The target is an endoplasmic reticulum-type signal peptidase from Paenibacillus: MLASKGYVDIPSHGVSMFPLIRTGNICRFEPFSAERLQAGDILLYLSDKGVLVGHRYCRQTRENGRTLFICKGDSQDYDDPPLTSEQLLGRLVSIRKGRVELRADGLLLAGWGKIIIRLPLLSTGIHWYLRAARKLRGMKAVT

The starting binder is a 113-residue nanobody: DVQLVESGGGLVQPGGSLRLSCAASESIANAKFMAWYRQGPGEQRELVAVILRSGRIAYADSVKGRFTISRDNAKNMVYLLMSNLRPEDTAVYYCNRDFFDPWGQGTQVTVSS

Modelled complex:
């Protein structure tokens, strides 16, 4: 019965995955196996600070004989702190944008995932665009 | 298939406390994580708390500092201790294992004066 899997739907907040995932999009995550992870997958993970984060998996690395996983937000110009496998909780399978549902293995989402990982300057550009847009729209410097 | 039965809900005044229980029909010791979710009237189901097999815990911002998740592997139980309850906490509460299990009926928590 491999065709039926559990899942969770999580509303997205913030701008770290802009432009593809925006605040209010409903992100569906499912279980996964680490050996089937591909660069560009979006993972739900538990950060060292106890926060649930949905960021893009970039690569793995080894440190002192153990495997660590590196994720990053699409709009960030820096990597997240390295993660252990126990911190990886789920993998994105779809994004619902109002009435439209985009599958993670579809051409749009999968294509974007490959591009954003391979061109790190694109994340830098998105970061600067968001900073500029905030300044133009929010003239008040209030936290 | 594993059956998860939520209990411990009820009517409580603001500022009150409740302890929810989740009984599993099979061992939960090897589950990667256990979690509590809630769904208010007309709202989507949201994650409330998660506990990993290692014991590491995370909470939704809306409940951090007021709710405590715990698990007892020997009894196949997961708990959610809710303190300082607010009307916004009114919802049906569900537990789940590793996203694999069907949702149970949940347990209703109602916070009103």

The site lies mostly on strands and loops. It mixes hydrophobic target residues (Val8, Ile10, Pro31, Leu46, Leu89) with polar ones, including Ser4, Gln87 and the acidic Asp48 and Glu86. Numbering runs sequentially along each chain, with no antibody scheme.

Every structure and effect on binding here is computed, not measured. Each mutant is made from, and compared with, the best design so far: the incumbent.

What happens with Leu52→Phe in the binder's CDR2 loop and Phe100→Asp in CDR3?

Prediction: The mutant underperforms in silico. One replacement adds aromatic bulk and the other trades a ring for a charge. Neither this mutant nor the starting design can be placed reliably on the target, so contacts offer no explanation.

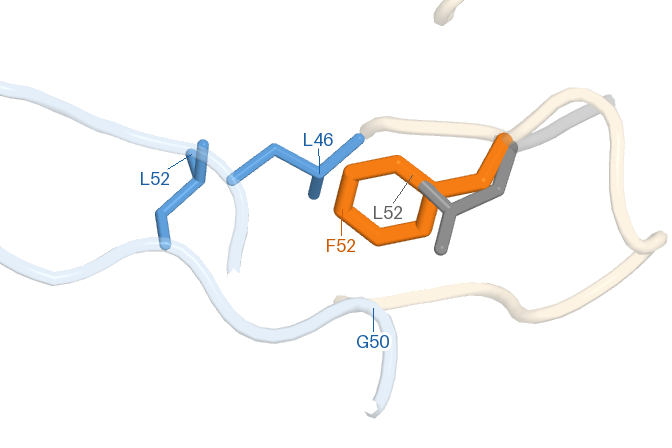
Leu52→Phe, with the old binder laid onto the new pose, showing the old side chain in gray, the new in orange and target Leu46, Gly50 and Leu52 in blue. Dashes in these pictures mark polar contacts in a single prediction; only those that persist from model to model count as bonds in the text.

What does Arg56→Tyr do in CDR2?

Prediction: Predicted affinity falls. A flexible cation becomes a neutral aromatic, which might matter near the target's acidic residues, but neither pose is certain enough to say. The starting design remains the incumbent.

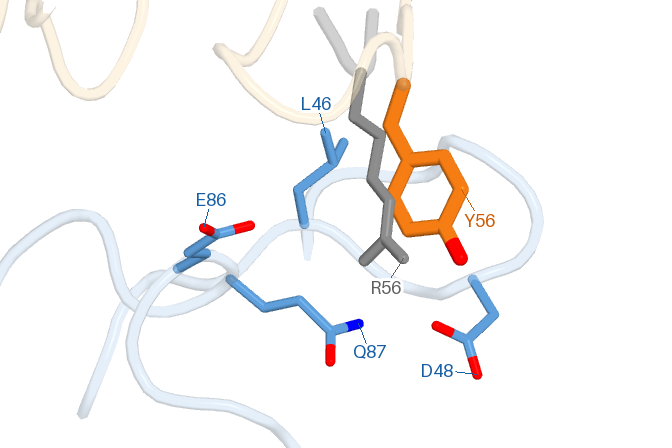
Arg56→Tyr with target Leu46, Asp48, Glu86 and Gln87.

How does Ala58→Gly, also in CDR2, fare?

Prediction: Predicted binding is far stronger, and this mutant becomes the incumbent. The binder now adopts a credible pose, with Gly58 just grazing target Leu46 and Gly50. So light a contact is unlikely to explain the gain itself. Removing the methyl group may allow a closer approach, or glycine may permit a more suitable backbone shape.

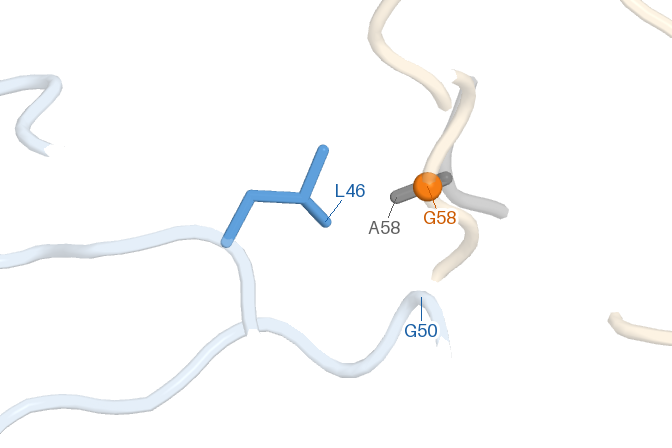
Ala58→Gly with target Leu46 and Gly50.

What follows from Phe100→Lys in CDR3?

Prediction: Predicted affinity is essentially unchanged, so Phe100 stays. The phenylalanine has no consistent partner, while lysine rests against target Pro31. Binder Phe99 exchanges target Gly6 for Leu44, Asp101 settles against target Ser4, and the backbone of binder Ser54 hydrogen-bonds to target Glu86. Extra contacts need not add up to a better interface.

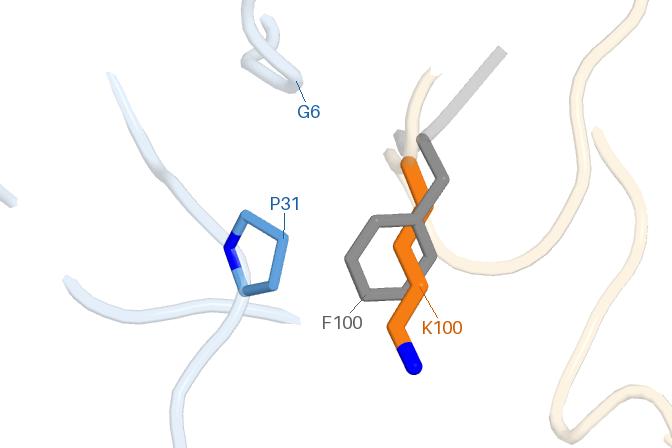
Phe100→Lys with target Gly6 and Pro31.

What about Ser54→Thr in CDR2 with Asp101→Gly in CDR3?

Prediction: The mutant roughly ties in silico and is set aside. Threonine keeps a hydroxyl, preserving serine's hydrogen bond to target Glu86 while adding some packing there. Asp101 only brushes target Ser4, and glycine merely skims target Ser4 and Gly6, suggesting that the aspartate contributes little.

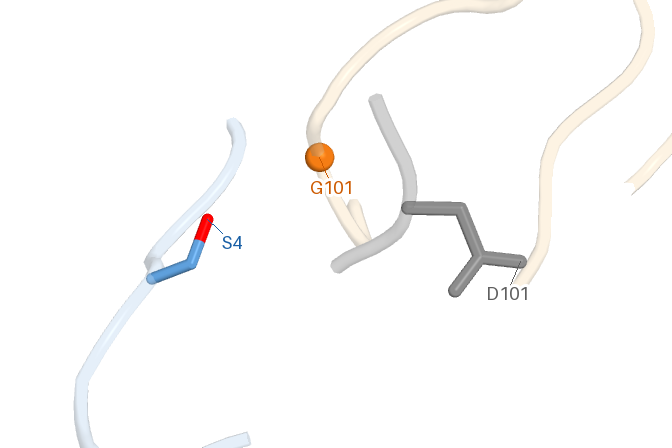
Asp101→Gly with target Ser4.

How do Phe33→Leu in CDR1 and Ser54→Pro in CDR2 work together?

Prediction: The pair is expected to hurt binding and is dropped. Leucine lies against target Leu89, as phenylalanine does, but proline has no hydrogen-bond donor and loses the link to target Glu86. Binder Phe100 and Pro102 gain contacts with target Ser4. The lost bond is a plausible cause, though the replacements are not tested separately.

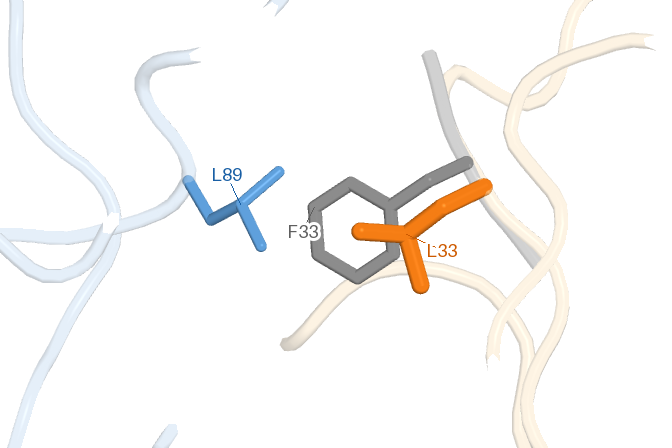
Phe33→Leu with target Leu89.

What comes of two leucines in CDR2, Val50→Leu and Gly58→Leu?

Prediction: Predicted affinity decreases sharply. In the incumbent, Val50 sits against target Leu46, which Gly58 also grazes. With both enlarged, no dependable pose remains. Even a hydrophobic surface may lack room for bigger hydrophobic side chains.

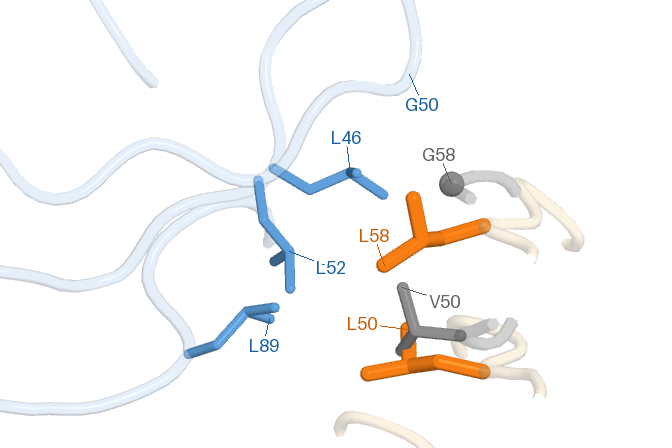
Gly58→Leu and Val50→Leu with target Leu46, Gly50, Leu52 and Leu89.

What is the effect of Lys32→Glu in CDR1 plus Phe99→Gly in CDR3?

Prediction: Predicted binding is much weaker, and the pose becomes uncertain. Lys32 lies along target Glu86 and hydrogen-bonds to the backbone of target Leu88, while Phe99 covers target Gly6, Val8, Glu30 and Pro31. The mutant would put an acid beside an acid and remove a well-packed ring, and either could be responsible.

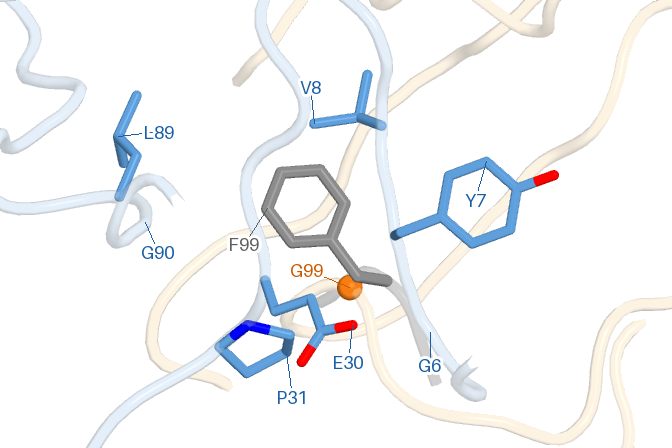
Phe99→Gly with target residues including Gly6, Val8, Glu30 and Pro31.

And lysines in both CDR2 and CDR3, Gly58→Lys and Phe99→Lys?

Prediction: This mutant underperforms by a wide margin in silico, with no reliable placement. One lysine would bring bulk and charge toward target Leu46 and Gly50, and the other replaces the ring over target Val8 and Pro31. These largely nonpolar patches probably offer little compensation for burying a charge.

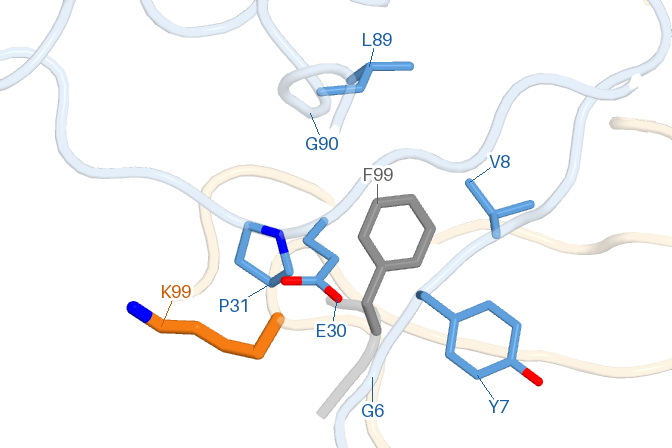
Phe99→Lys with target residues including Val8, Glu30, Pro31 and Leu89.

Where do Val50→Lys and Ser54→Ala, both in CDR2, lead?

Prediction: Predicted affinity falls steeply, and the binder has no settled pose. Lysine puts a charge where valine meets target Leu46, while alanine lacks the hydroxyl that bonds to target Glu86. Both losses may contribute.

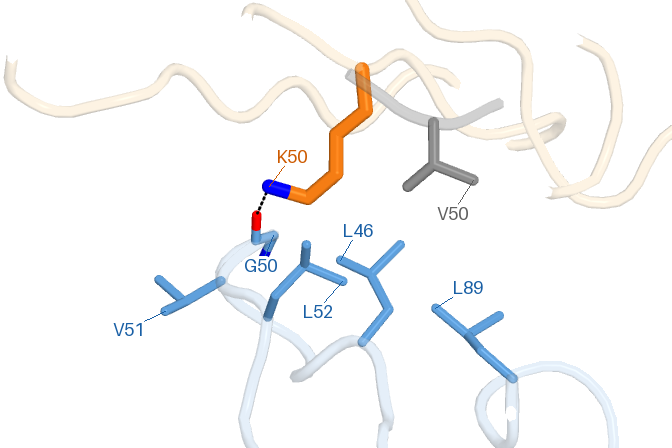
Val50→Lys with target residues including Leu46, Leu52 and Leu89.

How does CDR3 respond to Phe99→Tyr and Asp101→Gln?

Prediction: Predicted binding holds about level, and the incumbent stays. Of phenylalanine's partners, tyrosine retains target Pro31, while glutamine gives up the faint contact with target Ser4. Binder Ser54 adds a backbone hydrogen bond to target Glu86. Keeping an aromatic ring at position 99 may be why this pair is tolerated.

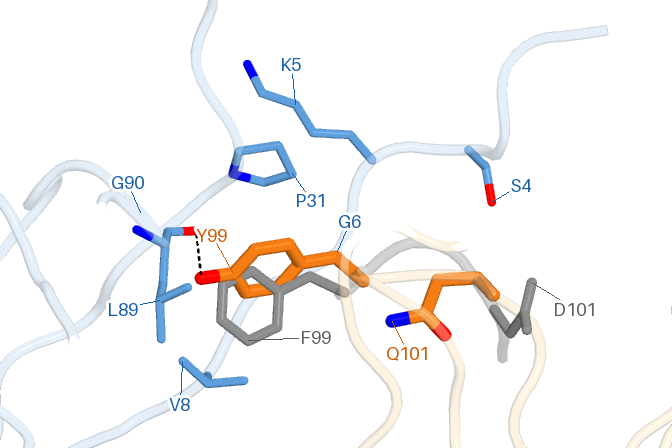
Phe99→Tyr and Asp101→Gln with target residues including Ser4, Gly6, Val8 and Pro31.

What do Ser54→Tyr and Gly58→Asn do in CDR2?

Prediction: They are expected to hurt binding greatly, and no trustworthy pose emerges. Tyrosine's hydroxyl may reach too far to reproduce serine's bond to target Glu86, and asparagine may crowd target Leu46 and Gly50. Leucine, lysine and asparagine at position 58 all accompany large losses, although each comes with a second replacement.

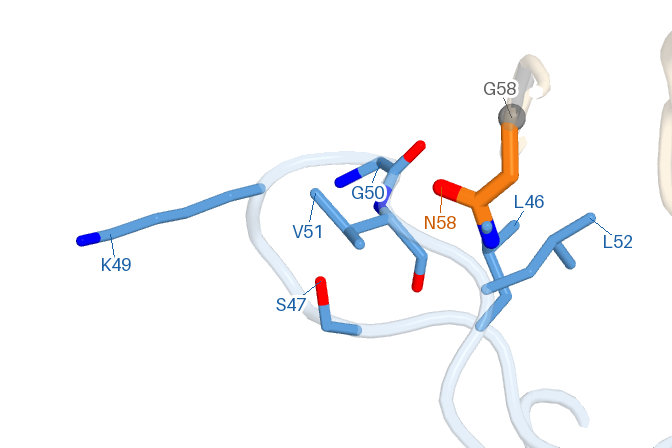
Gly58→Asn, laid onto the earlier design's pose, with target residues including Leu46, Gly50 and Leu52.

What if Phe33→Leu in CDR1 is paired with Asp101→Pro in CDR3?

Prediction: Predicted affinity rises, and both replacements enter the incumbent. Proline nestles against target Ser4 and Lys5, where aspartate only brushes Ser4. Binder Phe99 gains a backbone-to-backbone hydrogen bond with target Tyr7, and the backbone of binder Ser54 bonds to target Glu86.

Some packing is lost: Leu33 hardly reaches target Leu89, Lys32 eases off target Glu86, and Phe99 leaves target Gly6 and Pro31. Proline may stiffen CDR3 in a shape that suits the target strand, but the gain belongs to the pair.

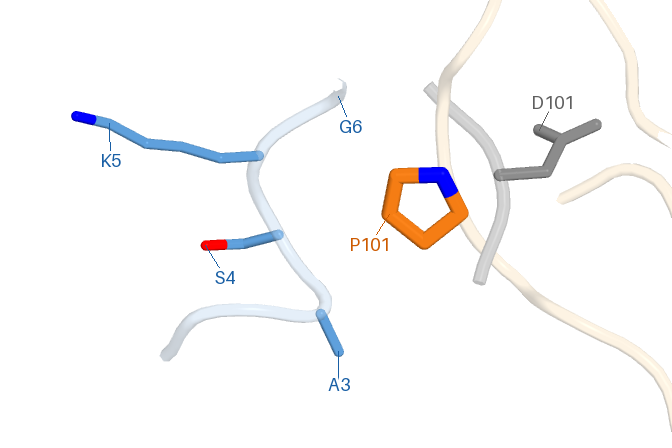
Asp101→Pro with target Ala3, Ser4, Lys5 and Gly6.

How do Arg56→Phe in CDR2 and Pro101→Arg in CDR3 compare with the incumbent?

Prediction: Predicted binding is far weaker, so neither is kept. Phenylalanine preserves arginine's packing against target Leu46 and Gln87 but cannot form its salt bridge to target Asp48. Arg101 trades proline's contacts for packing and a hydrogen bond with target Tyr7. Binder Phe99 gains packing with target Gly6 and Tyr7, while Phe100 loses target Pro31. The missing salt bridge, a looser CDR3, or both probably outweigh the additions.

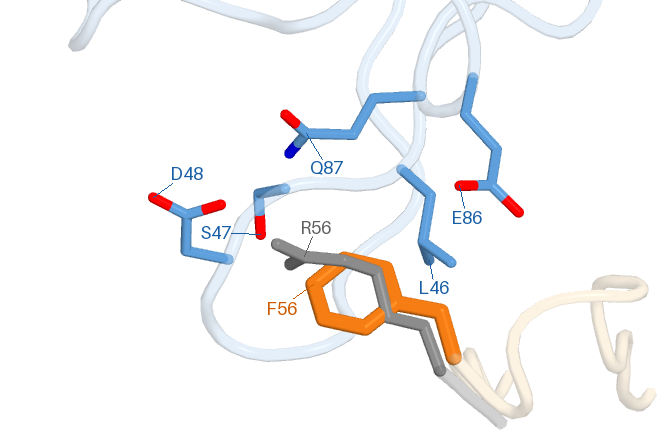
Arg56→Phe with target residues including Leu46, Asp48 and Gln87.

What results from Arg56→Lys and Tyr59→Ser in CDR2?

Prediction: The mutant outperforms the incumbent in silico and takes its place. Lysine keeps the salt bridge to target Asp48 without arginine's packing against target Leu46 and Gln87, suggesting that charge matters more than bulk here. Tyr59 grazes target Gly50, and serine lightly touches target Gly50 and Leu52. These contacts do not clearly explain the gain or show which replacement supplies it.

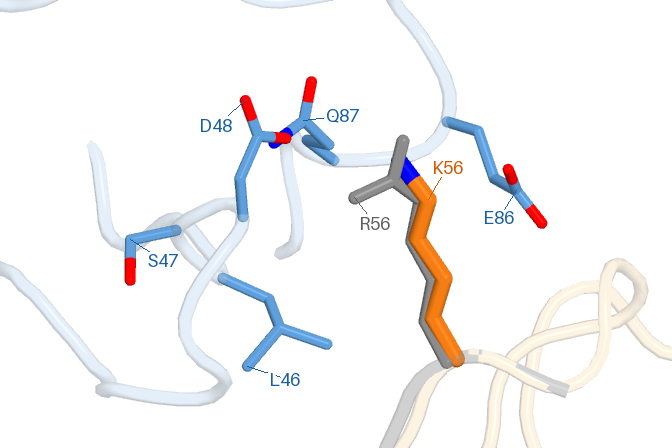
Arg56→Lys with target residues including Leu46, Asp48 and Gln87.

The best design overall carries Phe33→Leu, Arg56→Lys, Ala58→Gly, Tyr59→Ser and Asp101→Pro: DVQLVESGGGLVQPGGSLRLSCAASESIANAKLMAWYRQGPGEQRELVAVILRSGKIGSADSVKGRFTISRDNAKNMVYLLMSNLRPEDTAVYYCNRDFFPPWGQGTQVTVSS

Its predicted binding is far stronger than the starting design's, although its modelled interface is only moderately confident.

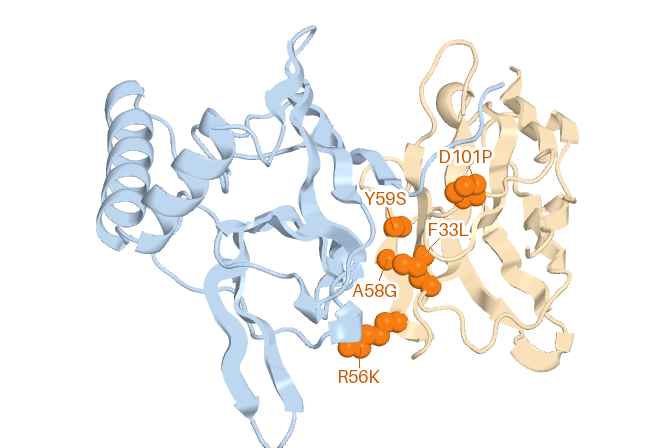
The final complex, with the target in pale blue, the binder in pale orange and side chains that differ from the start as orange spheres.

Against this target, the predictions most clearly favor glycine at binder position 58, facing target Leu46 and Gly50. They also favor partners for the target's acids: a positive charge at position 56 for Asp48 and a small hydroxyl side chain at 54 for Glu86. Binder Lys32 adds a hydrogen bond to the backbone of target Leu88.

Hydrophobic contacts carry much of the remaining modelled interface. Framework Tyr37 and Leu47 cover target Val8, with Leu47 also reaching target Ile10, and binder Leu52 meets target Leu46. In CDR3, the predictions favor an aromatic at 99, lying on target Val8 and Leu89 with its backbone bonded to target Tyr7. Beside it, Phe100 rests on target Gly6 and Pro31, and Pro101 on target Ser4.

The changes to avoid, inferred mostly from paired replacements, are any side chain at binder position 58, extra bulk or charge at 50, an acid at 32, a neutral aromatic at 56, and loss of the small hydroxyl at 54 or the ring at 99.